Biochemist: The surface this nanobody covers is a patch of strands bordered by loops and helices, on a bacterial DUF3892 domain-containing protein.

The target is MANERRVDCVITSGQTEAHQRILAIGGEYQGSRWQDTQQEAIANIETGRKSYYVKEPGGPRVEVVVGSRNGKKYLKTENDGEQPNNLLSLRECR

The starting nanobody is DVQLVESGGGLVQPGGSLRLSCAASESIFRRYALAWYRQGPGEQRELVAVISRRGSTAYADSVKGRFTISRDNAKNMVYLLMSNLRPEDTAVYYCNRDEFAPWGQGTQVTVSS

The predicted pose of the binder on its target:
Amino acid sequence: MANERRVDCVITSGQTEAHQRILAIGGEYQGSRWQDTQQEAIANIETGRKSYYVKEPGGPRVEVVVGSRNGKKYLKTENDGEQPNNLLSLRECR
Amino acid sequence: DVQLVESGGGLVQPGGSLRLSCAASESIFRRYALAWYRQGPGEQRELVAVISRRGSTAYADSVKGRFTISRDNAKNMVYLLMSNLRPEDTAVYYCNRDEFAPWGQGTQVTVSS
């Protein structure tokens, strides 16, 4: 869909708390690379401007959602626990 | 317990350029991605740019194409090169490893004629 983005990479902080780990996500859309900071991606999800998903070859599509930990919003996927494991398994953005 | 020190701010005219510097300890550089944030008058702090340990970058939409983040791991420095500055870039700029770690004093950037 026009506002959906497949996420294929992340930038991580090196920290271990769930809400601190993802700094940015990225992917390809219509032949071009895009990258959004976590703050922008959360805003896009909450306003409906964009949605994001992870889809590995041969694997299920899972949606990126906004989680909350200690009152702090962060990105994870719908089938994760607190840790954003499906995002953390992606390669580092270039 | 602040281990990141910002510098390089100042007064510049619209359209001008400025390079900010962030000095960090070796332990911070080895472990974490680093980022620049800014806080304008009466506003919440926002993420401006991030650079991973391997040099991957991401930028807020408001600065894409105008700002460049870079890192020098030999000197434990992160830089923010700001070009084509606008009055709305006026803010205190901070360097940090995420939005939850202790903040330094920041460095003031003022863009006005």
């Amino acid at each position: 869909m026009a506002n959906e983005r497949r996420v294929d990479c992340v930038i991580t902080s090196g920290q271990t708390e769930a809400h601190q780990r993802i700094l940015a996500i990225g992917g390809e859309y219509q032949g071009s690379r895009w990258q959004d900071t976590q703050q922008e991606a959360i805003a896009n999800i909450e306003t409906g401007r964009k949605s994001y998903y992870v889809k590995e070859p041969g694997g299920p599509r899972v949606e990126v959602v906004v989680g909350s930990r200690n009152g702090k919003k962060y990105l994870k996927t719908e089938n994760d626990g607190e840790q954003p494991n499906n995002l953390l398994s992606l390669r580092e953005c270039r | 317990d602040v281990q990141l020190v910002e510098s390089g701010g100042g007064l510049v005219q619209p359209g001008g350029s400025l390079r900010l510097s962030c000095a960090a300890s070796e332990s911070i550089f080895r472990r974490y991605a680093l980022a620049w944030y800014r806080q304008g008058p009466g506003e919440q702090r926002e993420l401006v740019a991030v650079i991973s340990r391997r040099g991957s970058t991401a930028y807020a939409d408001s600065v894409k194409g105008r700002f460049t983040i870079s890192r020098d791991n030999a000197k434990n420095m992160v830089y923010l090169l700001m070009s084509n500055l606008r009055p709305e870039d006026t803010a205190v700029y901070y360097c940090n490893r995420d939005e939850f770690a202790p903040w330094g004093q920041g460095t003031q950037v003022t863009v006005s004629s």

Numbering is sequential along each chain, with no antibody scheme. What lies against what?

Structural biologist: The binder's CDR2 covers target I11 and L23 and the tail from E92 to R94. CDR1 meets the S13 to Q15 loop, CDR3 reaches H19, Q20 and K72, and the framework lies near Q35 to E40. All structures and rankings here come from computed predictions, not measured affinities.

Biochemist: What does R54Q+S56R do in CDR2?

Structural biologist: Binder R54 rests against target E92, while S56 contacts I11, E92 and R94 and hydrogen-bonds to E92 and the C93 backbone. The variant ranks lower than the start. It has no reliable pose, so I can only suggest that arginine crowds position 56, or that the charge at 54 is missed.

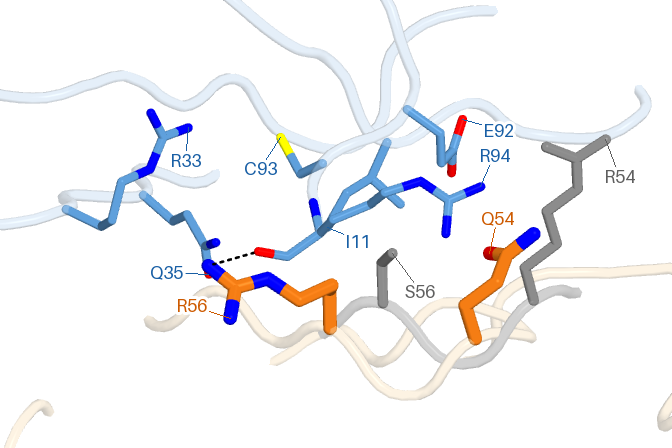
R54Q+S56R near target I11, E92, C93 and R94, with old side chains gray, new ones orange and target residues blue. Here and below, any dashes link polar atoms that lie close in one sampled model; the text follows the consensus of the predictions, so the two can differ.

Biochemist: And S56H alone?

Structural biologist: Replacing that same hydrogen-bonding serine is predicted to be harmful. The binder's placement becomes uncertain, perhaps because a ring needs more room than the target's tail leaves.

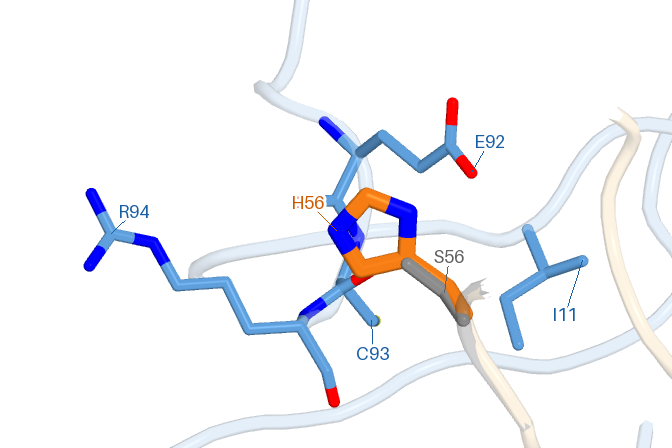
S56H overlaid on the earlier pose, beside target I11, E92, C93 and R94.

Biochemist: What about F100L in CDR3?

Structural biologist: Binder F100 lies against target H19, Q20 and K72. Leucine underperforms in silico, with no dependable pose. A flat aromatic face may cover these residues better than a branched chain.

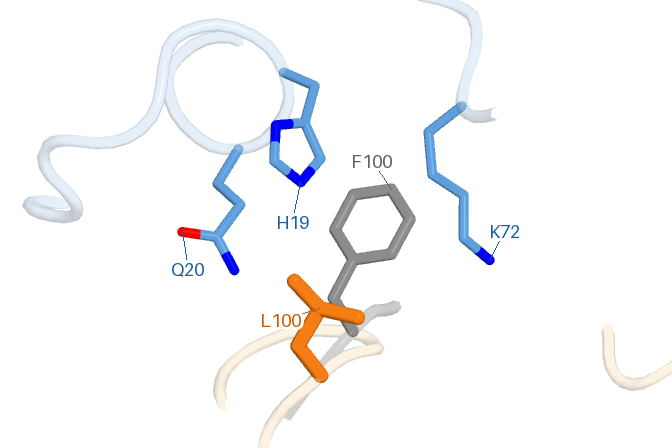
F100L with target H19, Q20 and K72.

Biochemist: How does A33T fare in CDR1?

Structural biologist: Binder A33 touches target S13, and their backbones share a hydrogen bond. Threonine is inferior by the score, so the start remains the running best. No convincing pose emerges, but a polar, branched side chain may fit poorly near target I11 and L23.

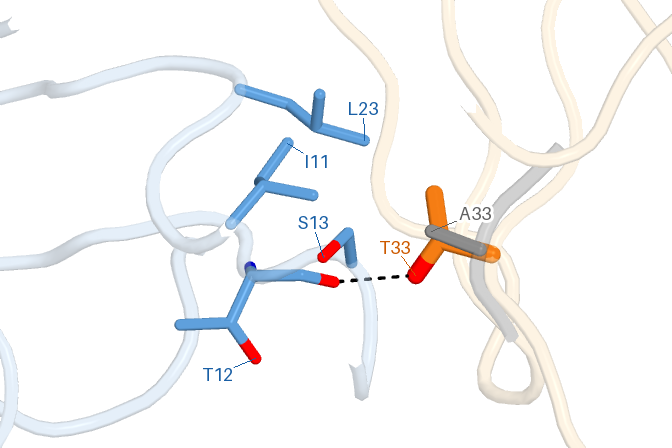
A33T with target I11, T12, S13 and L23.

Biochemist: And F100Y+A101S?

Structural biologist: F100 has the contacts just described, and binder A101 has no consistent partner. This variant ranks higher and becomes the running best. Y100 still covers target H19, Q20 and K72, S101 grazes Q15, and binder D98 gains a hydrogen bond to target Q20. Keeping the ring while adding hydroxyls may suit this polar patch, though neither edit can be credited alone.

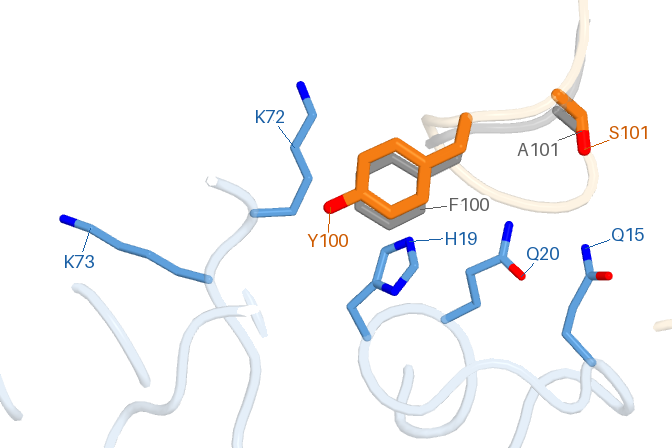
F100Y+A101S with target Q15, H19, Q20 and K72.

Biochemist: On that background, what about S52R+Y59S?

Structural biologist: Binder S52 hydrogen-bonds to target E92, and Y59 brushes Q35, T37 and E40. The pair ranks far lower, and no pose can be trusted. Arginine could complement E92 in charge yet be too long for the space, although losing the tyrosine ring may also matter.

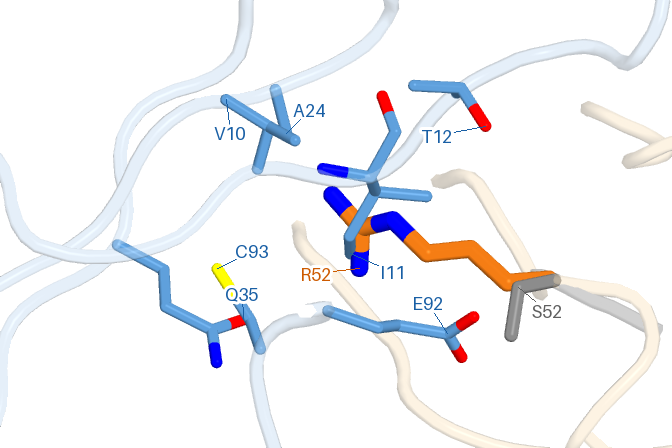
S52R overlaid on the earlier pose, among target I11, T12, Q35 and E92.

Biochemist: What happens with A33P?

Structural biologist: The alanine is the one whose backbone bonds to target S13. Proline outperforms it in silico and is carried forward. Lacking an amide hydrogen, P33 gives up that bond and settles against target I11 and L23. Binder R53 gains a salt bridge to E92, S52 reaches I11 and S56 bonds to Q35, while Y32 leaves G14 and Q15 and V50 leaves L23. I infer that a rigid, nonpolar ring suits this hydrophobic spot better than threonine's hydroxyl does.

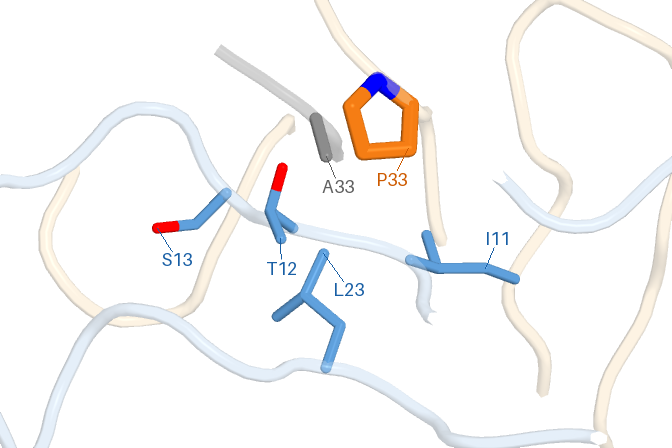
A33P beside target I11, T12, S13 and L23.

Biochemist: Then S56G+S101N?

Structural biologist: Binder S56 now hydrogen-bonds to target Q35 and leans on C93 and R94, while S101 only skims Q15. The variant is far superior by the score and becomes the running best. G56 makes a backbone-to-backbone hydrogen bond with C93, and N101 still just skims Q15. Dropping the side chain plausibly lets the main chains approach, which fits the histidine and arginine results, but the glycine's share is not isolated.

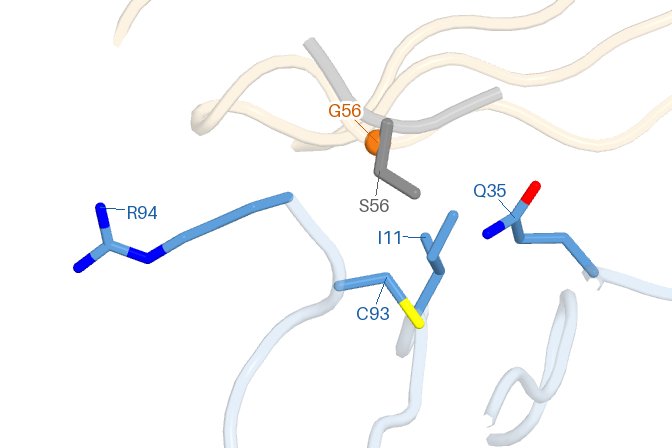
S56G with target I11, Q35, C93 and R94.

Biochemist: What does R97H do?

Structural biologist: Binder R97 makes only glancing contact with target S13, Q15 and L23. Histidine ranks far lower. It retains a faint touch on L23, and binder Y32 regains target G14. Those contacts hardly explain the drop; arginine's reach or charge may help organize CDR3.

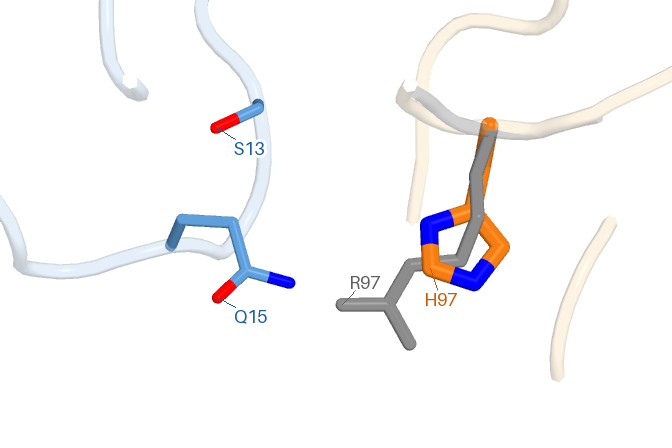
R97H near target S13 and Q15.

Biochemist: And A58Y+D98N?

Structural biologist: Binder A58 sits against target Q35 and T37, while D98 contacts S13 and Q15 and hydrogen-bonds to Q15. Together the edits are predicted to be very harmful. With no credible pose, I cannot separate crowding by tyrosine from loss of the aspartate's charge.

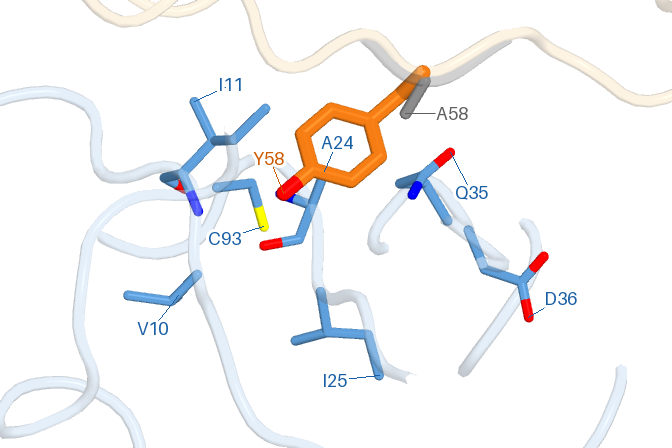
A58Y overlaid on the earlier pose, near target I11, Q35 and D36.

Biochemist: How about G55D?

Structural biologist: Binder G55 is scarcely in contact with target R94. The edit is predicted to be harmless, but the running best keeps glycine. D55 stays on the fringe of R94, with no salt bridge, and binder P33 loses contact with target T12. The side chain probably faces solvent.

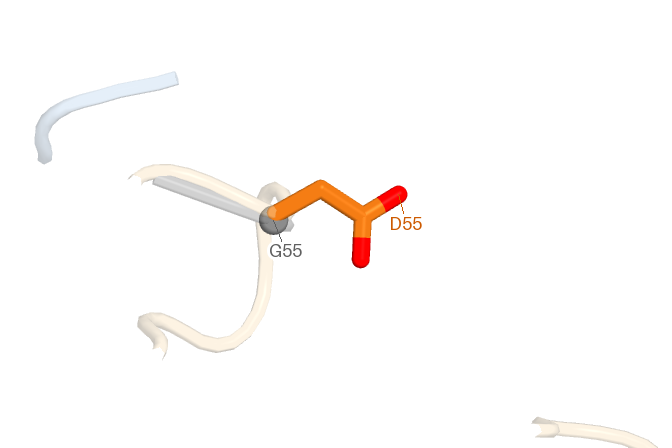
G55D, with no target residue near enough to be drawn.

Biochemist: What comes of R53K+Y100E?

Structural biologist: Binder R53 holds target E92 through a salt bridge and a backbone hydrogen bond, and Y100 rests on Q20. This variant underperforms badly in silico. K53 keeps the backbone bond and touches E92 without the salt bridge, while E100 shifts to Q15. Binder S52 and the R54 backbone gain bonds to E92, and Y32 meets G14, evidently without compensating. Either the lost salt bridge or the lost ring could be responsible.

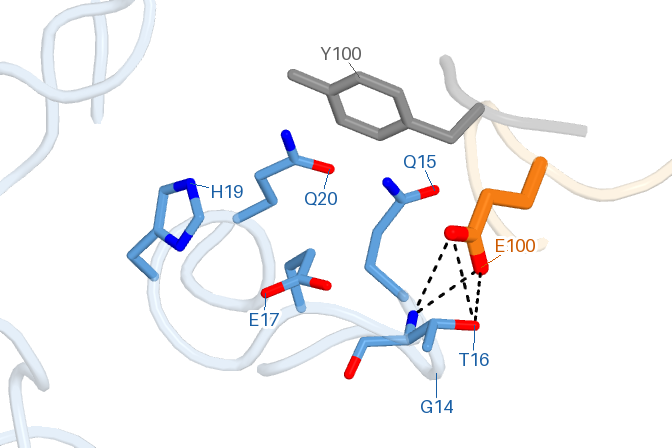
Y100E with target Q15, H19 and Q20.

Biochemist: And Y59F+E99Q?

Structural biologist: Binder Y59 lightly touches target T37 and E40, as E99 does K72. The pair is far inferior by the score. F59 keeps the same light contacts, and Q99 drifts toward Q15. Such small changes leave the result unexplained, though a lost attraction to K72 or the missing hydroxyl might contribute.

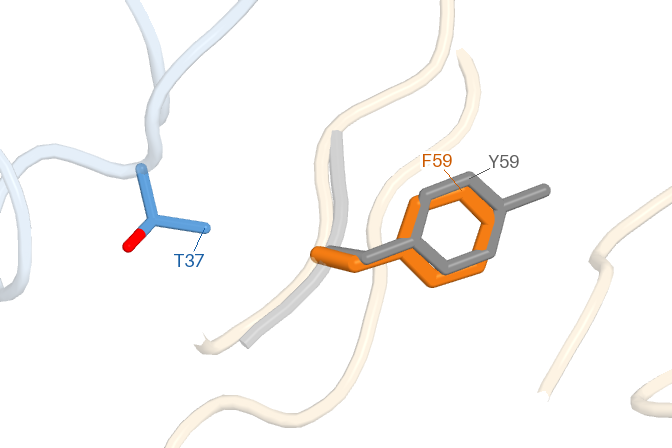
Y59F beside target T37.

Biochemist: What about Y59H by itself?

Structural biologist: That tyrosine, at the edge of T37 and E40, gives way to histidine with about the same ranking, and the running best is unchanged. H59 brushes the same residues, binder V50 regains target L23, and R54 forms a salt bridge with E92. This peripheral position seems to tolerate another polar ring.

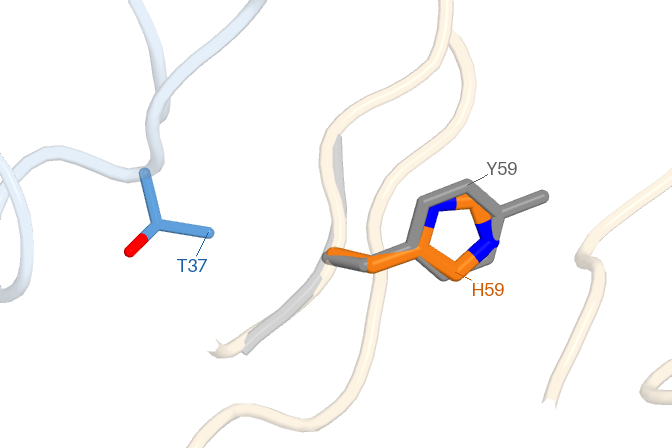
Y59H beside target T37.

Biochemist: How does G55N+G56F fare?

Structural biologist: Binder G55 grazes target R94, and G56 makes the backbone bond to C93. The variant ranks far lower. N55 has no lasting contact, and F56 spreads across I11, Q35, C93 and R94 without that bond. Binder S52 loses E92 and its own bond to C93, P33 loses T12, and D61 nears the like-charged target D36. Since 55 tolerates aspartate, I suspect the phenylalanine wedges CDR2 away from the tail.

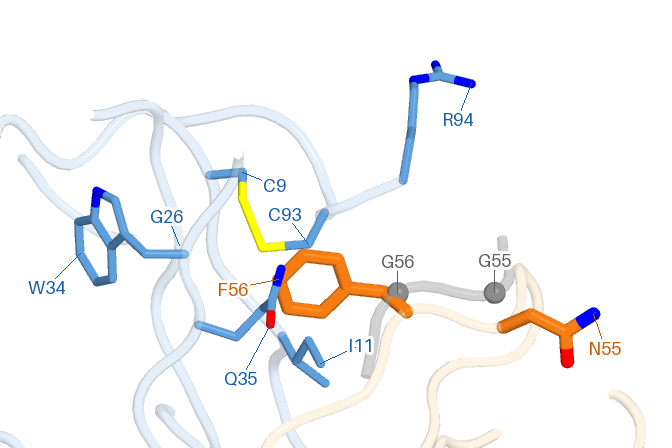
G55N+G56F with target I11, Q35, C93 and R94.

Biochemist: And V50W?

Structural biologist: Binder V50 nestles against target I11. Tryptophan is predicted to be strongly harmful and leaves the pose unresolved. The spot is hydrophobic, but probably too tight for an indole.

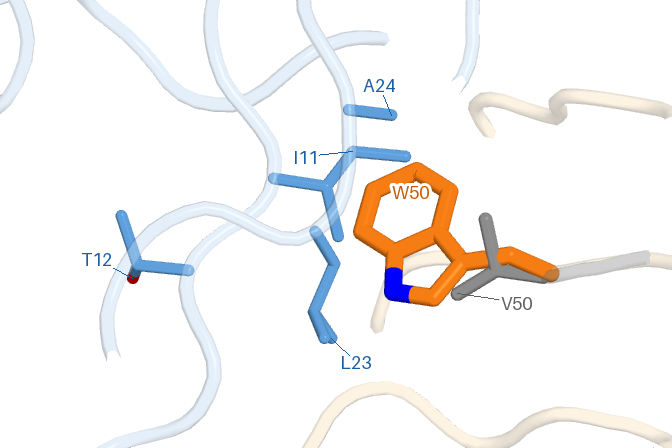
V50W overlaid on the earlier pose, against target I11, T12, L23 and A24.

Biochemist: Which design is best overall?

Structural biologist: The one carrying A33P+S56G+F100Y+A101N. It ranks far higher than the start, with a confidently predicted interface.

Its sequence is DVQLVESGGGLVQPGGSLRLSCAASESIFRRYPLAWYRQGPGEQRELVAVISRRGGTAYADSVKGRFTISRDNAKNMVYLLMSNLRPEDTAVYYCNRDEYNPWGQGTQVTVSS

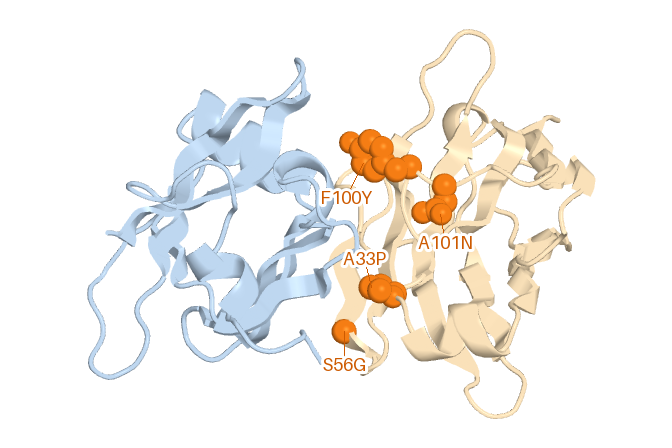
The final complex, with the target pale blue, the binder pale orange and side chains differing from the start as orange spheres.

Biochemist: So what does this target want from a binder?

Structural biologist: The predictions favor compact nonpolar side chains, binder P33 and V50, over the target's I11 and L23 patch. At the tail they favor small residues, S52 and G56, bonding to the C93 backbone, with R53 paired to E92. In CDR3 they favor keeping R97, D98 against Q15, and an aromatic ring at 100 against Q20. Binder L47 and A58 cover T37, and K64 pairs with D36, while 55 and 59 allow some variation.

They disfavor bulk at 50 and 56, threonine at 33, histidine at 97 and leucine at 100. Enlarging 52 or 58, swapping R53 for lysine and neutralizing D98 or E99 also look risky, although that evidence comes only from paired edits.